# Redesigning an antibody Fv against an Enterobacterales prophage protein

The target was a prophage protein from Enterobacterales: MKKPTQSESIAMLTTSAVQALEYSRQALAVLDMWIDTLPPDDEMESFRVAAVHSLVSQASEYLVKVREVRP

The starting Fv, with its heavy (H:) and light (L:) chains each numbered sequentially, was: VH: EVQLVESGGGLVQPGGSLRLSCVASGLTFSIHGMSWVRQAPGKGLEWVSAIKVLSGSTYYSDSVKGRFTISRDSSMNTLYLQMDSLRVEDTAVYFCARFRLGPAYAYYGISGPLDYWGQGTLVTVSS VL: QSVVTQPPSVSAAPGQKVTISCSGGSFNIGRYYVSWYQQLPGTAPKLLIYDNSQRPSGIPDRFSGSKSGTSATLDITGLQTGDEADYYCGTWDRSLKGYVFGGGTKLTVL

All structures and effects described here came from computation, and none was measured in an experiment.

## CDR-L3 and CDR-H2

The first round tried L:Ser95Tyr in CDR-L3, where the serine only grazed the target's Pro40. Predicted binding was essentially unchanged. The tyrosine did settle against Pro40, as aromatic rings often do with proline. But L:Phe27 and L:Arg94 already covered that residue, so another partner may have had little to add. The starting design remained the reference, the best so far against which each swap was judged.

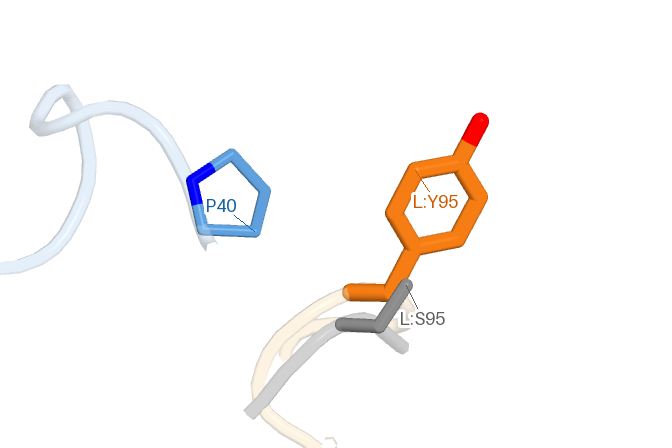
L:Ser95Tyr beside the target's Pro40, with the old side chain in gray, the new one in orange and target residues in blue. Only one of the repeated predictions is pictured each time, with dashes for its possible hydrogen bonds; the text goes by what most predictions agree on, which may be fewer bonds.

Next came H:Ser57Thr in CDR-H2. The serine lay against the target's Asp32 and formed a hydrogen bond with it. Computed binding stayed about where it was, and the serine was kept. Threonine made the same contacts, which suggested that the site had room for an extra methyl group but no particular use for one.

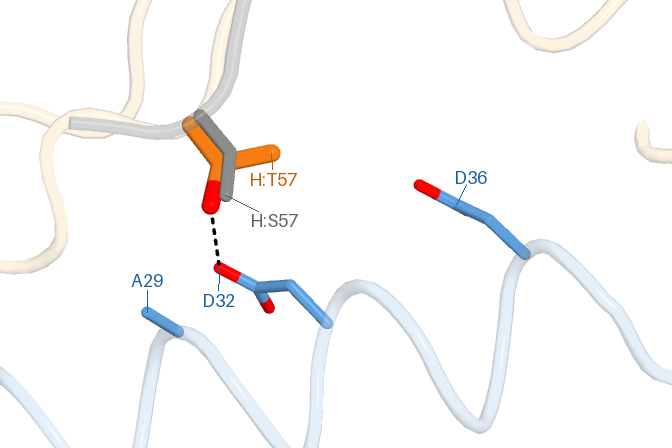
H:Ser57Thr with the target's Ala29, Asp32 and Asp36.

Two positions along, H:Tyr59Pro replaced a tyrosine that both rested on the target's Asp36 and hydrogen-bonded to it. Predicted binding was sharply reduced, and the swap was dropped. The variant could not be placed on the target with confidence, so there were no new contacts to read. Proline has neither the reach nor the hydroxyl of tyrosine, and its constrained backbone may also have distorted this stretch of the antibody.

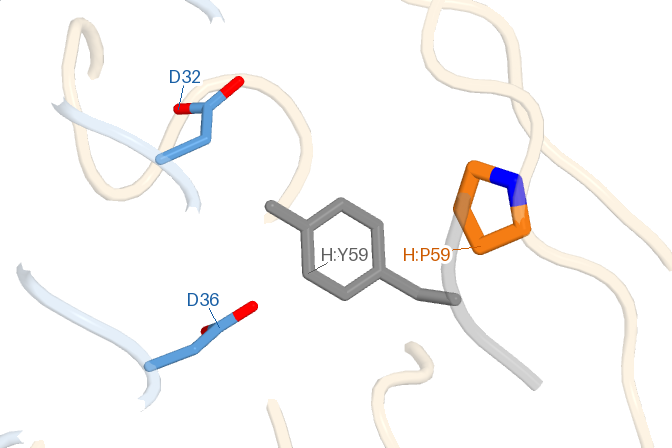
H:Tyr59Pro with the target's Asp32 and Asp36.

## The CDR3 loops

H:Ala104Gly removed a methyl group in CDR-H3 that brushed the target's Ala50, Ala51 and Ser54. This made no real difference to computed binding, so the reference stood. The glycine had no consistent contact with the target, and the alanine's faint ones had apparently been worth little.

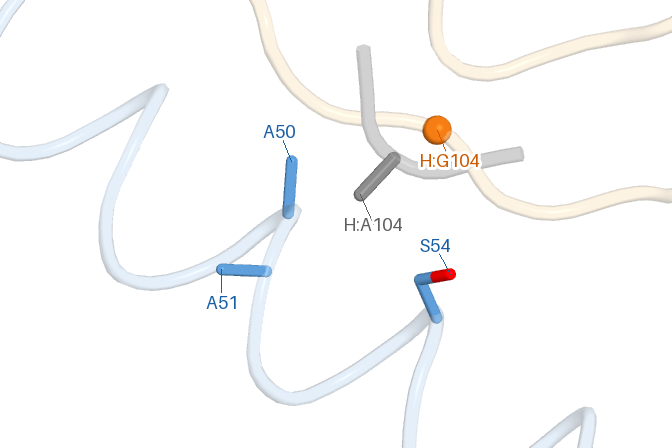
H:Ala104Gly with the target's Ala50, Ala51 and Ser54.

Back in CDR-L3, L:Lys97Leu changed a lysine that lay against the target's Asp36 and donated a hydrogen bond to its backbone. Computed binding went up, and this variant became the reference. Leucine still leaned on Asp36, although the backbone hydrogen bond was gone, as was one between L:Arg94 and the target's Ser46.

The contacts alone did not explain the gain. The lysine had formed no salt bridge with the aspartate, however, so one possibility is that leucine offered similar packing without the cost of partly burying a flexible, charged side chain.

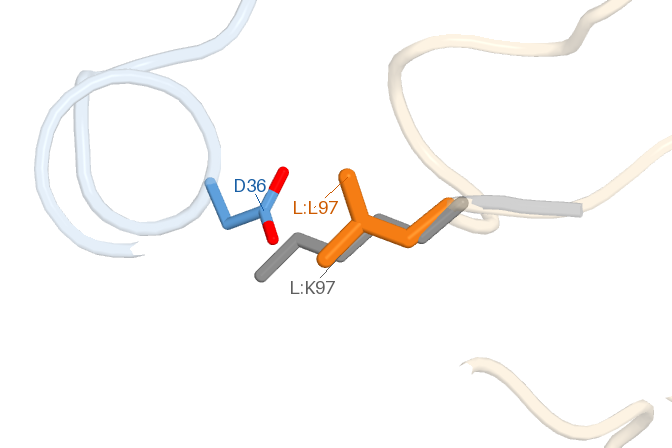
L:Lys97Leu beside the target's Asp36.

The following round made H:Leu101Phe in CDR-H3, at a leucine with no lasting contact to the target. Predicted binding was improved, and the phenylalanine joined L:Leu97 in the reference. Its ring reached the target's Ser57 and Glu61, a turn apart on a helix. Both are polar, but their carbon atoms still offer a surface to pack against, and the larger, flatter side chain probably closed a gap that leucine had left open.

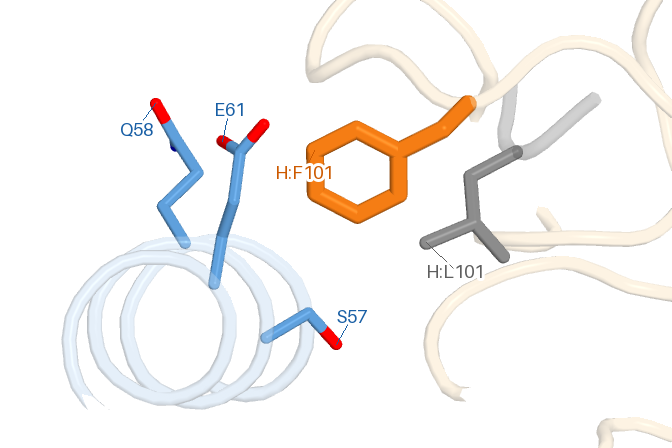
H:Leu101Phe with the target's Ser57, Gln58 and Glu61.

## Across the heavy-chain loops

H:Ser57Met returned to the CDR-H2 serine that touched and hydrogen-bonded to the target's Asp32. This time computed binding went down, and the serine stayed. Methionine lay against Asp32 and extended to the target's Met33, but the hydrogen bond disappeared. Since threonine had kept both that bond and the predicted binding, a small hydroxyl-bearing residue seemed to suit this spot better than added hydrophobic contact.

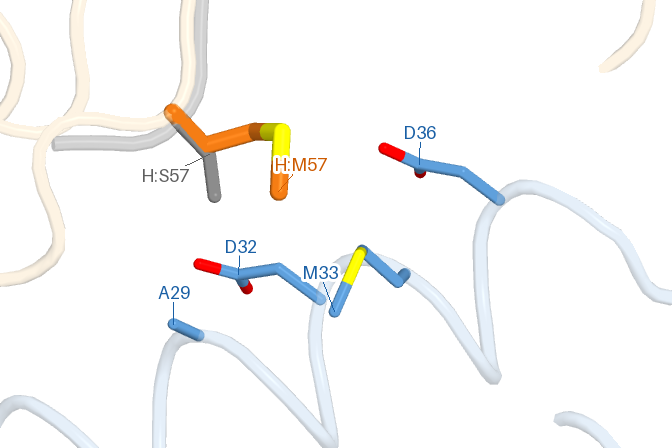
H:Ser57Met with the target's Ala29, Asp32, Met33 and Asp36.

H:Tyr108Val shortened a CDR-H3 residue that, in the model of the current reference, rested on the target's Ser57. Predicted binding hardly moved, and the swap was not carried forward. Valine made no regular contact with the target, while the backbone of H:Pro103 picked up a hydrogen bond to the target's Ser54. The loop may have compensated by shifting, or the ring may have contributed little. Its partners had already changed since the starting model, where they were the target's Ile35, Ser46 and Phe47.

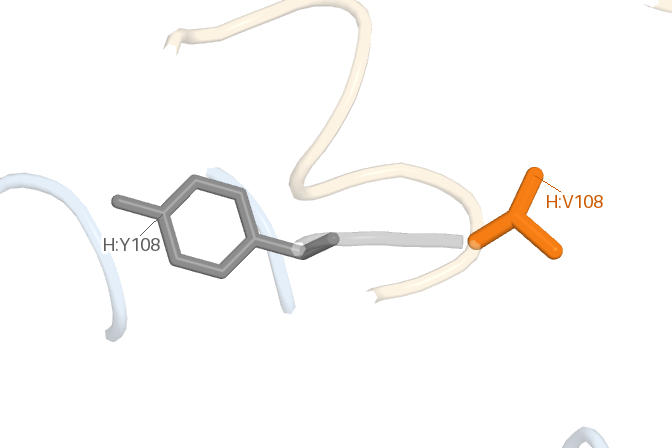
H:Tyr108Val, with the old binder overlaid on the new pose and no target residue near enough to be drawn.

In CDR-H2, H:Lys52Asp reversed the charge of a lysine that sat against the target's Asp32 and formed a salt bridge with it. Computed binding fell steeply, so the lysine was retained. No reliable binding pose emerged for the variant. The likely reason was electrostatic: the swap removed the positive partner of Asp32 and put another carboxylate near an already acidic surface.

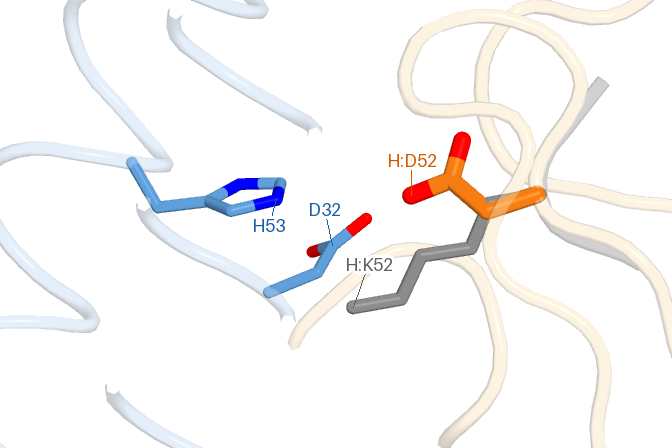
H:Lys52Asp with the target's Asp32 and His53, the variant superimposed on the earlier design's pose.

H:Tyr59His put a different ring in place of the tyrosine that packed against the target's Asp36 and hydrogen-bonded to it. The result was a large drop in predicted binding, which left the reference as it was. Histidine still made a hydrogen bond to Asp36 but lost the packing. A hydrogen bond alone was evidently not enough, and the length and surface of the tyrosine probably mattered too.

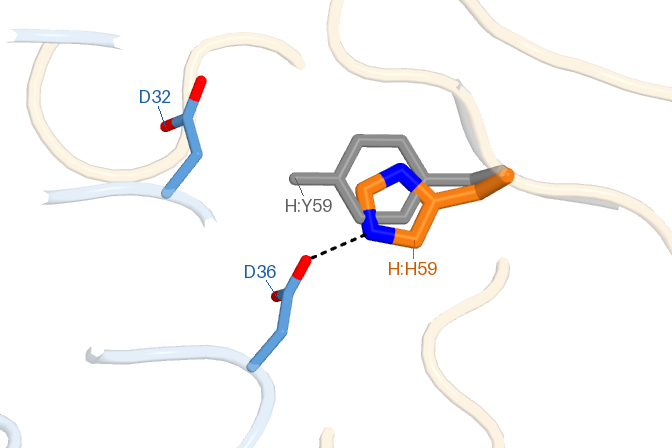
H:Tyr59His with the target's Asp32 and Asp36.

In CDR-H1, H:Ile31Arg replaced an isoleucine nestled against the target's Glu61 and Val64. Predicted binding was reduced, and the swap was set aside. Arginine stayed on Glu61 and formed a salt bridge with it, but no longer touched Val64.

Packing was lost elsewhere as well: between H:Phe101 and the target's Ser57, H:Pro103 and the target's Gln58, and L:Arg31 and the target's Glu43. The long side chain may have nudged the whole Fv out of position, costing more than the charge pair returned.

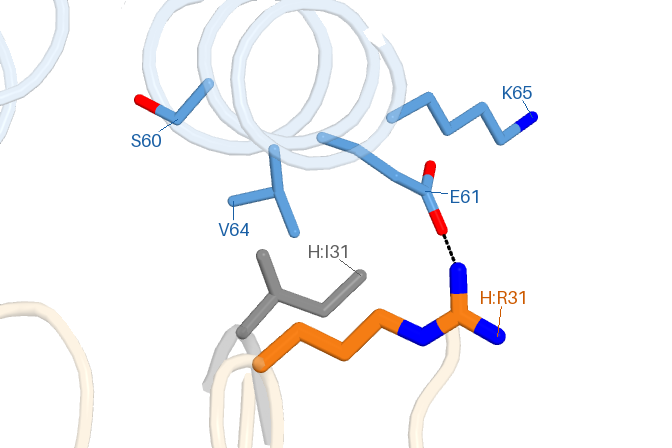
H:Ile31Arg with the target's Ser60, Glu61, Val64 and Lys65.

H:Tyr107Ser exchanged a CDR-H3 ring, then lying on the target's Ile35, for a much smaller side chain. Computed binding rose, making this the new reference, with L:Leu97 and H:Phe101 still in place. The serine sat against the target's Ala50. Its neighbor H:Ala106 now packed on the target's Ser54 and made a backbone hydrogen bond to the target's His53, while H:Ile31 gained contact with the target's Ser60.

In exchange, H:Pro103 no longer touched the target's Gln58, and L:Arg31 lost its packing on the target's Glu43. Removing the bulky ring probably let the loop settle more closely along the helix, so much of the benefit may have come through other residues.

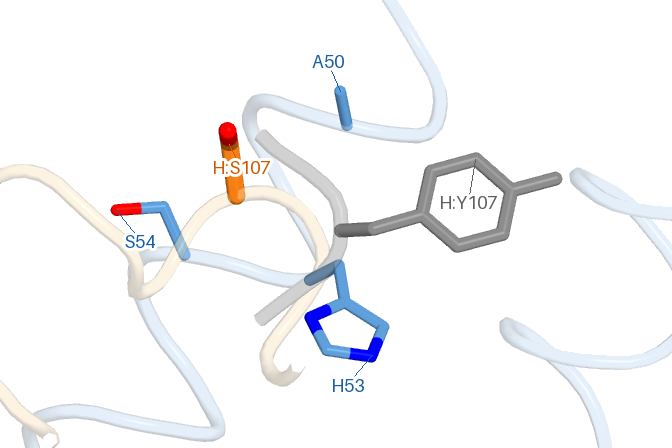
H:Tyr107Ser with the target's Ala50, His53 and Ser54, the old binder overlaid on the new pose.

## Around the target's Leu28 to Pro40

H:Ser55Arg enlarged a CDR-H2 serine that was tucked against the target's Leu28 and Ala29 and hydrogen-bonded to its Asp32. Predicted binding was greatly reduced, and the serine was kept. The model gave no trustworthy placement for this variant. Although a positive charge could in principle pair with Asp32, arginine was probably too large for a position so close to the helix.

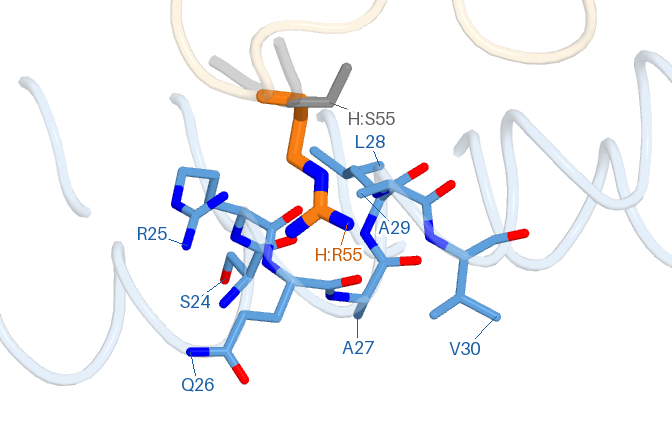
H:Ser55Arg with the target's Ser24 through Val30, the variant superimposed on the earlier design's pose.

H:Tyr59Trp brought a larger ring to the tyrosine position, with its packing and hydrogen bond to the target's Asp36. Computed binding went far down, and the reference again kept its tyrosine. As with proline, the pose was too uncertain to interpret. Tryptophan is wider and holds its hydrogen-bond donor in a different place. Together, the proline, histidine and tryptophan results suggested a need for tyrosine's particular shape, a single ring with a hydroxyl at the tip.

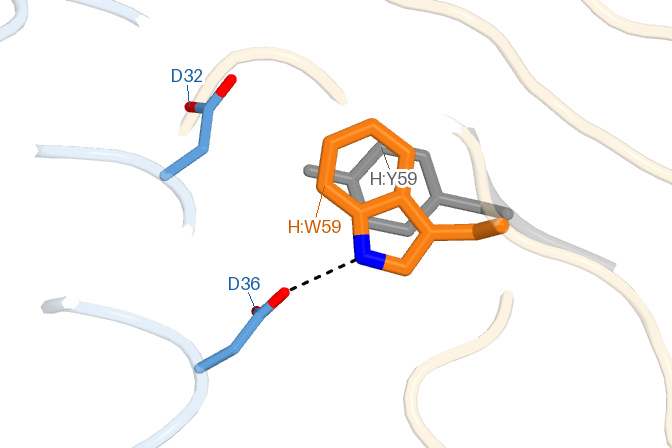
H:Tyr59Trp with the target's Asp32 and Asp36.

In CDR-L3, L:Arg94Leu replaced an arginine that lay on the target's Pro40 and hydrogen-bonded to the backbone of its Ile35 and Leu38. Predicted binding suffered heavily, and the swap was discarded. No dependable pose was found. Where a helix gives way to a loop, as the target's did here, backbone carbonyls are often left exposed, and arginine can donate hydrogen bonds to several at once. Leucine cannot, which probably explained why the same substitution fared so differently here and at L:97.

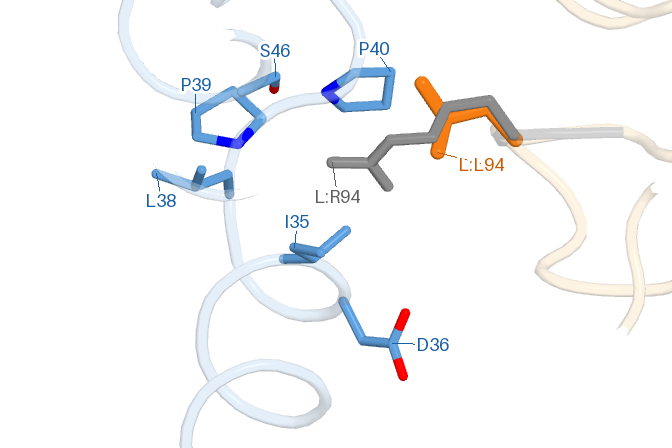
L:Arg94Leu with the target's Ile35, Asp36, Leu38, Pro39, Pro40 and Ser46, the variant superimposed on the earlier design's pose.

## The interface as a whole

The best design carried L:Lys97Leu/H:Leu101Phe/H:Tyr107Ser. Its predicted binding was much improved over the start, and its interface was modelled with confidence.

Its sequence was: VH: EVQLVESGGGLVQPGGSLRLSCVASGLTFSIHGMSWVRQAPGKGLEWVSAIKVLSGSTYYSDSVKGRFTISRDSSMNTLYLQMDSLRVEDTAVYFCARFRFGPAYASYGISGPLDYWGQGTLVTVSS VL: QSVVTQPPSVSAAPGQKVTISCSGGSFNIGRYYVSWYQQLPGTAPKLLIYDNSQRPSGIPDRFSGSKSGTSATLDITGLQTGDEADYYCGTWDRSLLGYVFGGGTKLTVL

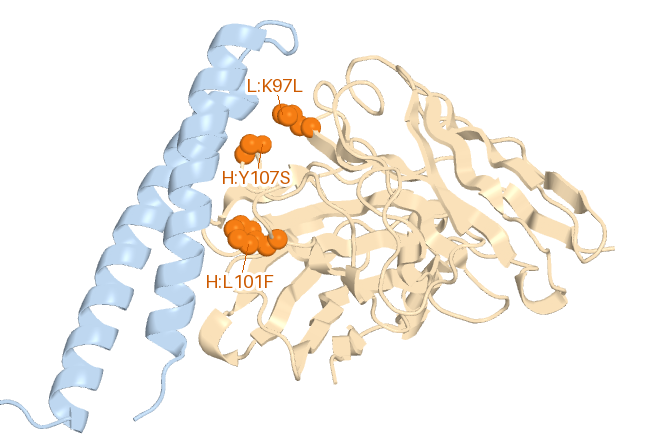
The whole final complex, with the target in pale blue, the binder in pale orange and the side chains that differ from the start as orange spheres.

The predictions favored a precise polar fit to the target's acidic helix face. Its Asp32 was best served by a positive charge at H:52 and small hydroxyl-bearing residues at H:55 and H:57, with threonine tolerated at H:57. Its Asp36 called for tyrosine at H:59, with leucine preferred over lysine at L:97. The target backbone at Ile35 and Leu38 favored the hydrogen-bond donors of arginine at L:94.

Along the target's stretch from Ala50 to Val64, the predictions rewarded shape: phenylalanine at H:101, a small residue at H:107 and the compact, hydrophobic isoleucine at H:31. The swaps tried at L:95, H:104 and H:108 mattered little.

The changes to avoid, according to these models, were a negative charge facing the target's Asp32, long side chains at H:55 or H:57, replacement of H:Tyr59 or L:Arg94, and a salt bridge bought at the expense of the surrounding packing.